The target was Rpo5, a subunit of the DNA-directed RNA polymerase of Staphylothermus marinus. The site covered a short helix, neighboring strands and loops, and the highly charged C-terminal tail.

Target sequence: MSRKKPNILEHELVPKHEVLSVREAAELLRKLKIKPAQLPWISIDDPVVKAIKAKPGDIIRIIRKSPTAGEAIAYRYVVVDTLRPRKKEKV

Starting minibinder, 86 residues: SEYEREERKLINEAIKYVRKELPDAELLEVLVLAFYPKKDAPKIGGLKLLASIRFDAKDKNGNPITIYVNIAMEGNKYIFSMFVEQ

The two are predicted to dock like this:
């Protein structure tokens, strides 16, 4: 959801995030033949997760529009936070 | 601290796994998306969740890719899953 406001183009570039229903989640997991924890994770503390009020155990569908590829769909499994702050580092 | 050592161990395991599975990828940066100390790891579907780790990388042609690695534990054995996005 919006947390930063001043530029409409910035809002339009944010991918859409949707919480799957129980039925949708079950269908996805069955189709992929995986357990929920095998999806890529997203933290409950992620600003978008907070904005859509997703809870641990939810599966989020992320819909990204690309100028060249049309529409891309990804899924994430919501997990609880870690014990320490996360930051990028070089490999 | 003990938690920093565990997290570093899991990062190293993820790097080793990615280098084995995608030997041509150039790993640039790593971000730990989630980390659970082994003693506090939630058990979901018979798996103890340990970490989810993201790599910013380049493929063999220099194109940017993102690599996600989940590490879970079944008994004393690591279970890896990996997803690659462009």
């Amino acid at each position: 959801m919006s947390r930063k406001k001043p530029n409409i183009l910035e809002h339009e570039l944010v991918p859409k995030h949707e919480v799957l229903s129980v039925r949708e989640a079950a269908e996805l997991l069955r189709k992929l033949k995986i357990k929920p924890a095998q999806l890529p994770w997203i933290s409950i503390d992620d600003p978008v997760v907070k904005a859509i009020k997703a809870k641990p155990g939810d599966i989020i569908r992320i819909i990204r529009k690309s100028p060249t590829a049309g529409e891309a769909i990804a899924y994430r499994y919501v997990v609880v936070d870690t014990l320490r702050p996360r930051k990028k580092e070089k490999v | 601290s003990e938690y920093e050592r565990e997290e570093r161990k899991l990062i190293n395991e993820a790097i080793k796994y990615v280098r084995k599975e995608l030997p041509d990828a150039e790993l640039l940066e790593v971000l730990v998306l989630a980390f659970y100390p082994k003693k506090d790891a939630p058990k979901i579907g018979g798996l103890k969740l340990l970490a989810s780790i993201r790599f910013d990388a380049k493929d063999k042609n220099g194109n940017p890719i993102t690599i996600y690695v989940n590490i879970a534990m079944e008994g004393n054995k690591y279970i890896f899953s990996m997803f690659v996005e462009q």

All structures and binding outcomes here were computed predictions, not measurements. Mutations always refer to the binder, and each mutant was made from the current lead, the best design so far.

## Mutant 1: V30Y, Y36F

V30 sat in strand 1 and Y36 in the following loop, with no assignable contacts because the starting design could not be reliably placed. Judged against that design, the pair conferred greatly improved predicted binding and became the current lead. Y30 paired its backbone with target E89 and lay against E89, K90 and V91, while F36 met target W41 and D81. Either ring may have helped anchor the binder.

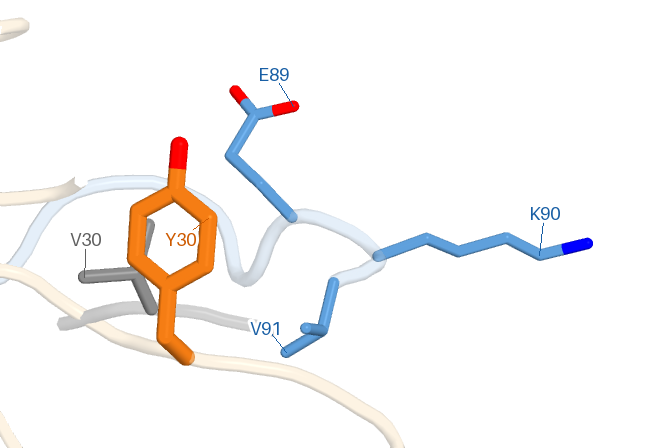
V30Y with target E89, K90 and V91 (old side chain gray, new orange, target residues blue). In every panel, a dashed line is a polar contact in that particular model; only those that persist from model to model count as bonds in the text.

## Mutant 2: L47Q, S52F

Loop residue L47 had rested against target K35 and Q38, and strand 2's S52 against target W41. The modelled interaction was severely weakened. No reliable arrangement emerged; lost hydrophobic packing or crowding at W41 could have been responsible.

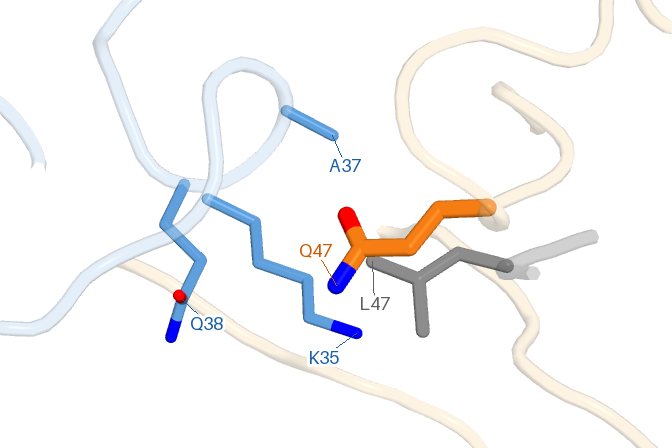
L47Q with target K35, A37 and Q38.

## Mutant 3: Y30A, A34G

In strand 1, Y30 had covered the target's last three residues, and A34 had contacted target W41. This mutant showed much better predicted binding and became the current lead. A30 kept the backbone pairing, G34 only grazed W41, and binder S52 gained a hydrogen bond to W41's backbone. Binder R8 also formed a salt bridge with target E89. Glycine perhaps let the surfaces settle closer, though its effect was not isolated.

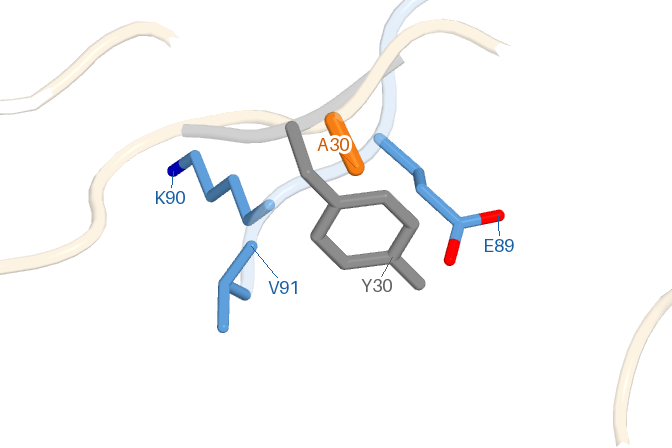
Y30A with target E89, K90 and V91.

## Mutant 4: G34M, E85V

G34 had skimmed target W41, D81 and L83, while strand 4's E85 had formed a salt bridge with target R76. Basically, the mutations pushed predicted binding sharply downward. The binder had no dependable placement, possibly because methionine needed too much room or valine erased the charge pair.

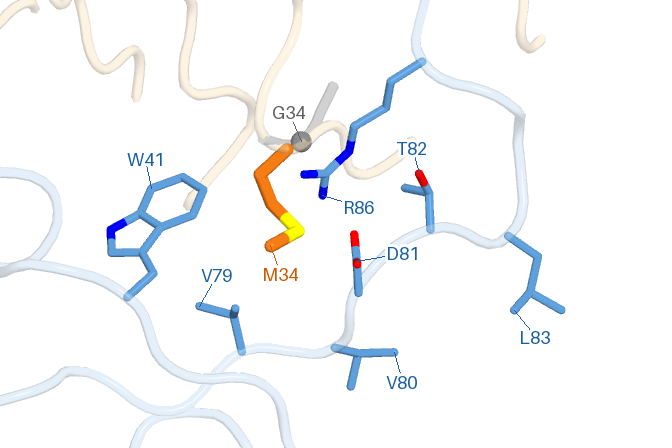
G34M with target W41, D81, L83 and their neighbors.

## Mutant 5: A51W, F55I

In strand 2, A51 had brushed target W41 and F55 had leaned on target V91. Against the current lead, the pair conferred greatly diminished predicted binding. W51 still hardly reached W41, I55 made no lasting contact, and binder S52 lost its hydrogen bond. The added bulk apparently offered nothing to offset those losses.

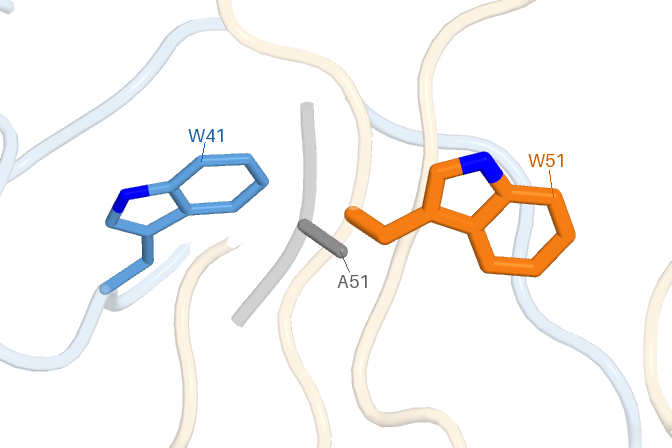
A51W with target W41.

## Mutant 6: A30Y, G34Q, F83L

A30 had paired with target E89, G34 had bordered target W41, and strand 4's F83 had covered target L39 and P40. The computed interaction was much weakened. With no trustworthy complex, crowding at position 34 and loss of the F83 ring remained only candidate causes.

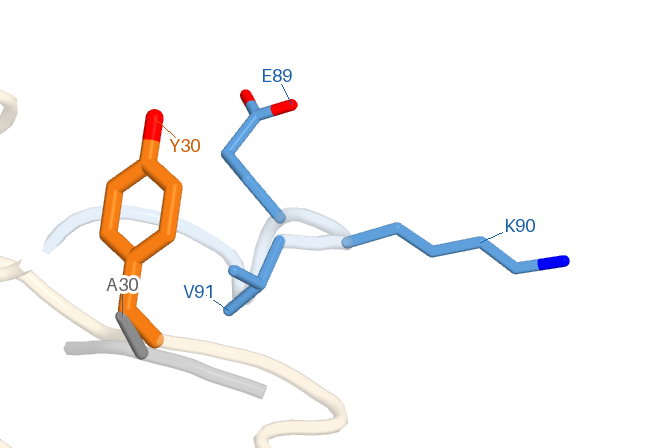
A30Y with target E89, K90 and V91.

## Mutant 7: A30Y, G45E, R54E

A30 and loop residue G45 had bonded through their backbones to target E89 and K35, respectively. R54, in strand 2, had sat near the like-charged target K88. This mutant showed improved predicted binding and became the current lead. E54 formed a salt bridge with K88, Y30 regained its tail packing, and E45 added contact with target P36. Turning repulsion into attraction plausibly helped, although all three mutations may have contributed.

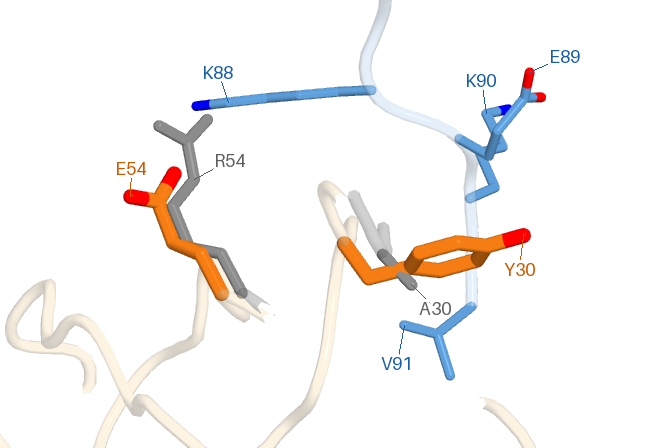
A30Y and R54E with target K88, E89, K90 and V91.

## Mutant 8: R19V, E85V

Helix residue R19 had just reached target V91, and E85 had bridged target R64 and R76. The pair drove predicted binding far downward. Neither valine held a contact. As in mutant 4, removing the acid from a basic patch was a likely cost.

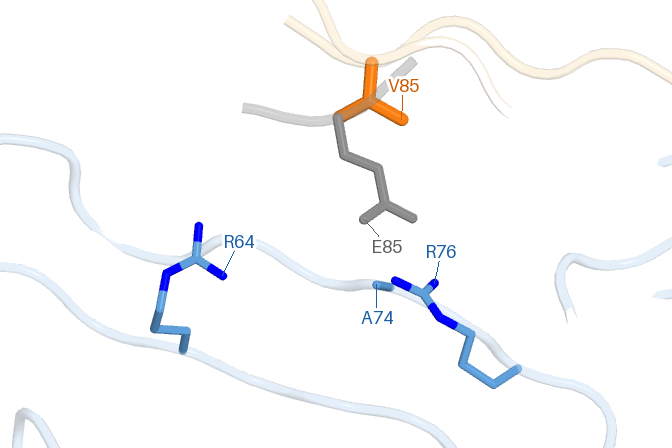
E85V with target R64, A74 and R76.

## Mutant 9: L31T, S52Y, F83V

Strand 1's L31 had lain along target K87 and K88, S52 had bonded to target W41, and F83 had covered target L39 and P40. Relative to the current lead, predicted binding was greatly diminished. Y52 kept the bond and added packing, but T31 shifted to target P85 and V83 lost L39. Shrinking two hydrophobic side chains may have outweighed any gain.

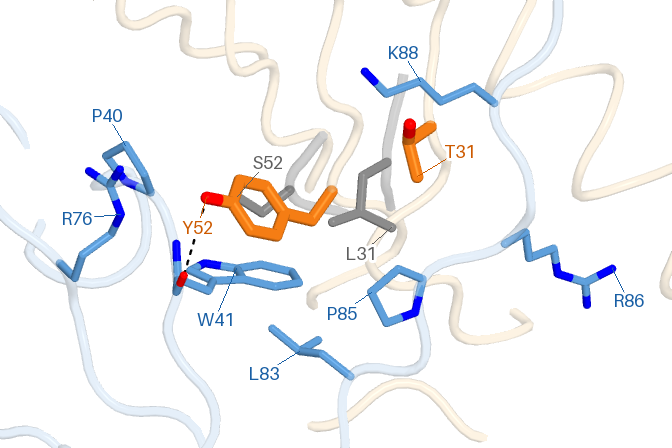
S52Y and L31T with target P40, W41, P85, K88 and their neighbors.

## Mutant 10: E29Y, S81D

Strand 1's E29 had contacted target K88, E89 and K90, and strand 4's S81 had bonded to target Q38's backbone. The modelled interaction was substantially weakened. Y29 lost K88, and D81 bonded to Q38's side chain instead. An acid probably suited the two lysines better, and aspartate lacks serine's hydrogen-bond donor.

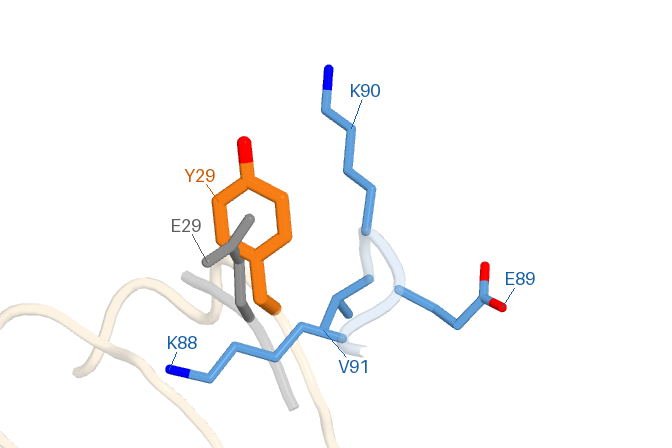
E29Y with target K88, E89, K90 and V91.

## Mutant 11: V32Q, Y68N, N70L

Strand 1's V32 had touched target P85. In strand 3, Y68 had engaged target P40 and R76, and N70 had hydrogen-bonded to the target backbone at A37, Q38 and L39. The mutant showed sharply reduced predicted binding. Q32 made only glancing contact, N68 lost R76, and L70 packed without hydrogen bonds, possibly leaving backbone groups unsatisfied.

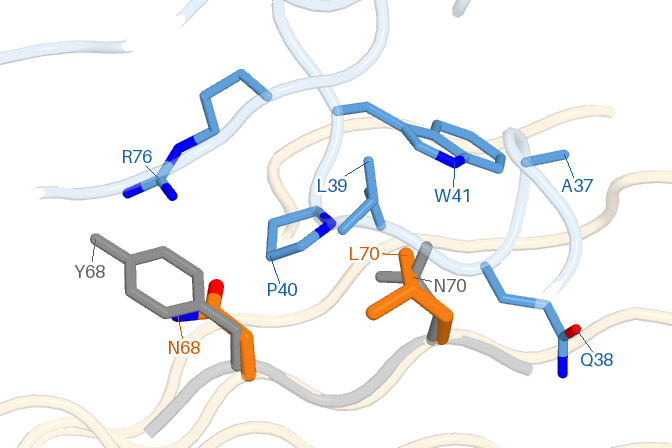
N70L and Y68N with target A37 through W41 and R76.

## Mutant 12: L28F, P37V

Strand 1's L28 had paired its backbone with target V91, and loop residue P37 had touched target L83. Basically, predicted binding stayed put, and the current lead was retained. F28 kept the pairing, which needs no particular side chain. V37 lost L83, suggesting that contact was dispensable or offset by new ones elsewhere.

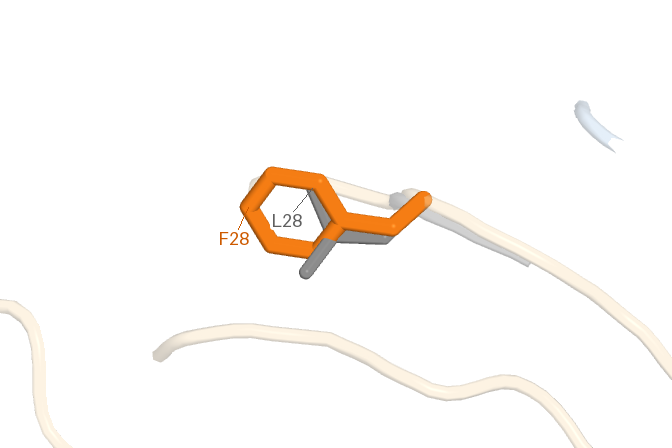
L28F, with no target residue close enough to draw.

## Mutant 13: V32L, F36N, E85W

V32 had met target P85, F36 had nestled against target W41, D81 and T82, and E85 had bridged target R64 and R76. Judged against the current lead, these mutations conferred much poorer predicted binding. L32 and N36 found hydrogen bonds to target R86 and V80, respectively, but these apparently could not replace the lost aromatic packing and arginine pairing.

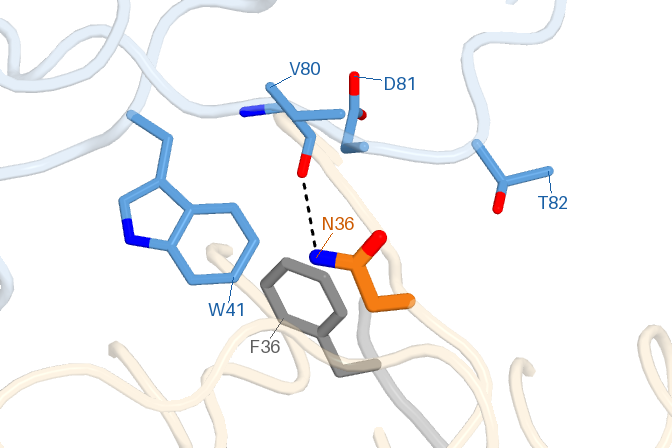
F36N with target W41, V80, D81 and T82.

## Mutant 14: L33E, F83Y

Strand 1's L33 had lightly contacted target W41, T82 and R84, and F83 had covered target L39 and P40. The computed interaction was greatly weakened. Yet E33 gained a salt bridge to R84, and Y83 bonded to target Q38's backbone. Burying polar groups may have been costly, but the contacts gave no clear explanation.

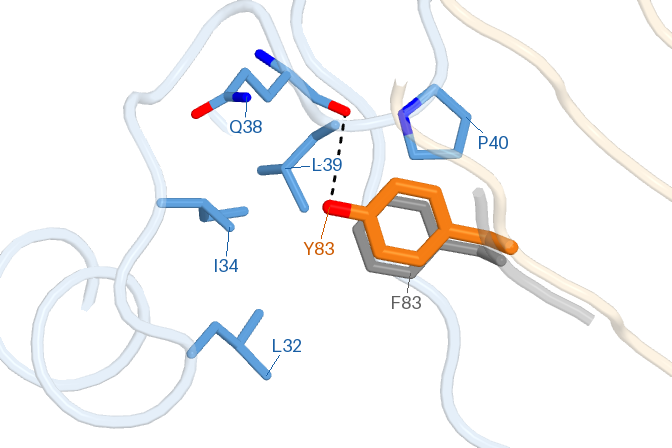
F83Y with target L32, I34, Q38, L39 and P40.

## Mutant 15: E29Y, G34Q, K77E

E29 had lain beside target K88 through K90, G34 had skimmed target W41, and strand 4's K77 had lacked a stable partner. The mutant showed far lower predicted binding. Y29 again lost K88. Q34 reached target W41 and D81, but binder S52 lost its bond to W41, suggesting that glutamine wedged the surfaces apart.

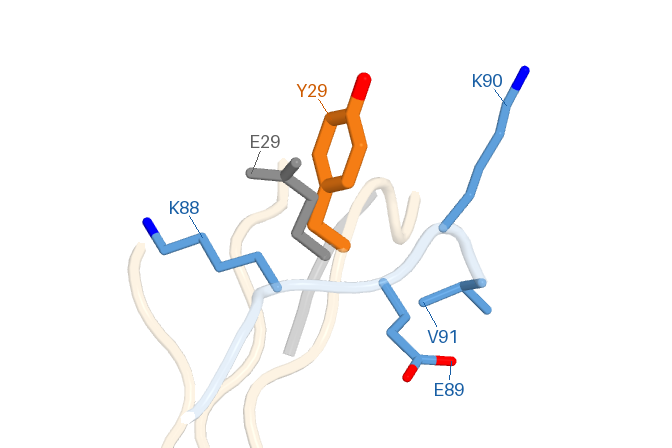
E29Y with target K88 through V91.

## Mutant 16: F35L, Q86T

Strand 1's F35 had both packed and backbone-paired with target L83, while terminal Q86 had bonded to target S66 and T68. The pair pushed predicted binding downward. L35 kept the pairing without the packing, and T86 merely brushed target R64. Both replacements were perhaps too short.

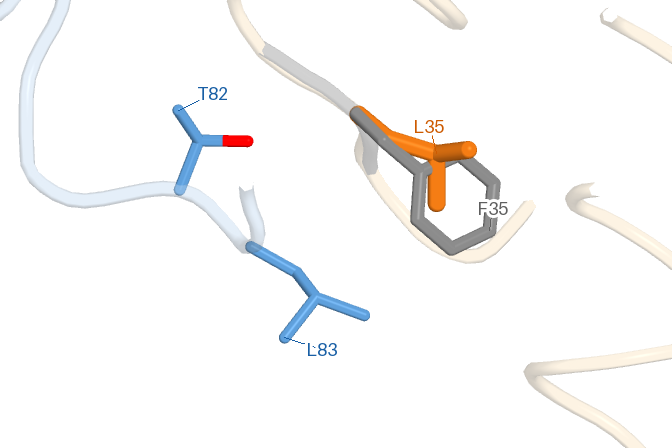
F35L with target T82 and L83.

## What the predictions favored

Mutant 7 was best overall, with far better predicted binding than the start. It carried V30Y, A34G, Y36F, G45E and R54E.

Final sequence: SEYEREERKLINEAIKYVRKELPDAELLEYLVLGFFPKKDAPKIEGLKLLASIEFDAKDKNGNPITIYVNIAMEGNKYIFSMFVEQ

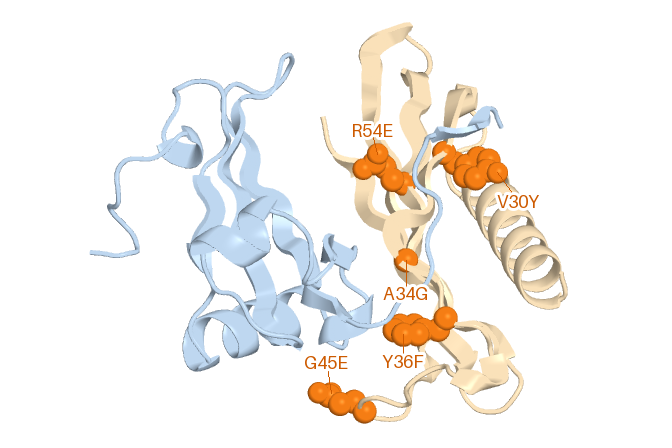
The final complex, with the target pale blue, the binder pale orange and side chains differing from the start as orange spheres.

Mutations always came in groups, so individual preferences were inferred. The predictions favored a binder strand pairing with the target's tail through positions 28, 30 and 35, with acids at 29, 54 and 56 near target K88. Position 30 accepted tyrosine or alanine, and position 28 leucine or phenylalanine.

Around target W41, they favored glycine at binder position 34, phenylalanine at 36 and serine at 52. Binder N70 and S81 supplied hydrogen bonds to the target backbone around Q38, binder Y68 and F83 laid rings against target P40, and binder E85 matched target R64 and R76.

They argued against bulk at positions 34, 51 and 52, against shrinking the aromatics at 35, 36, 55, 68 and 83, and against removing the acids at 29 and 85, even when new contacts appeared in exchange.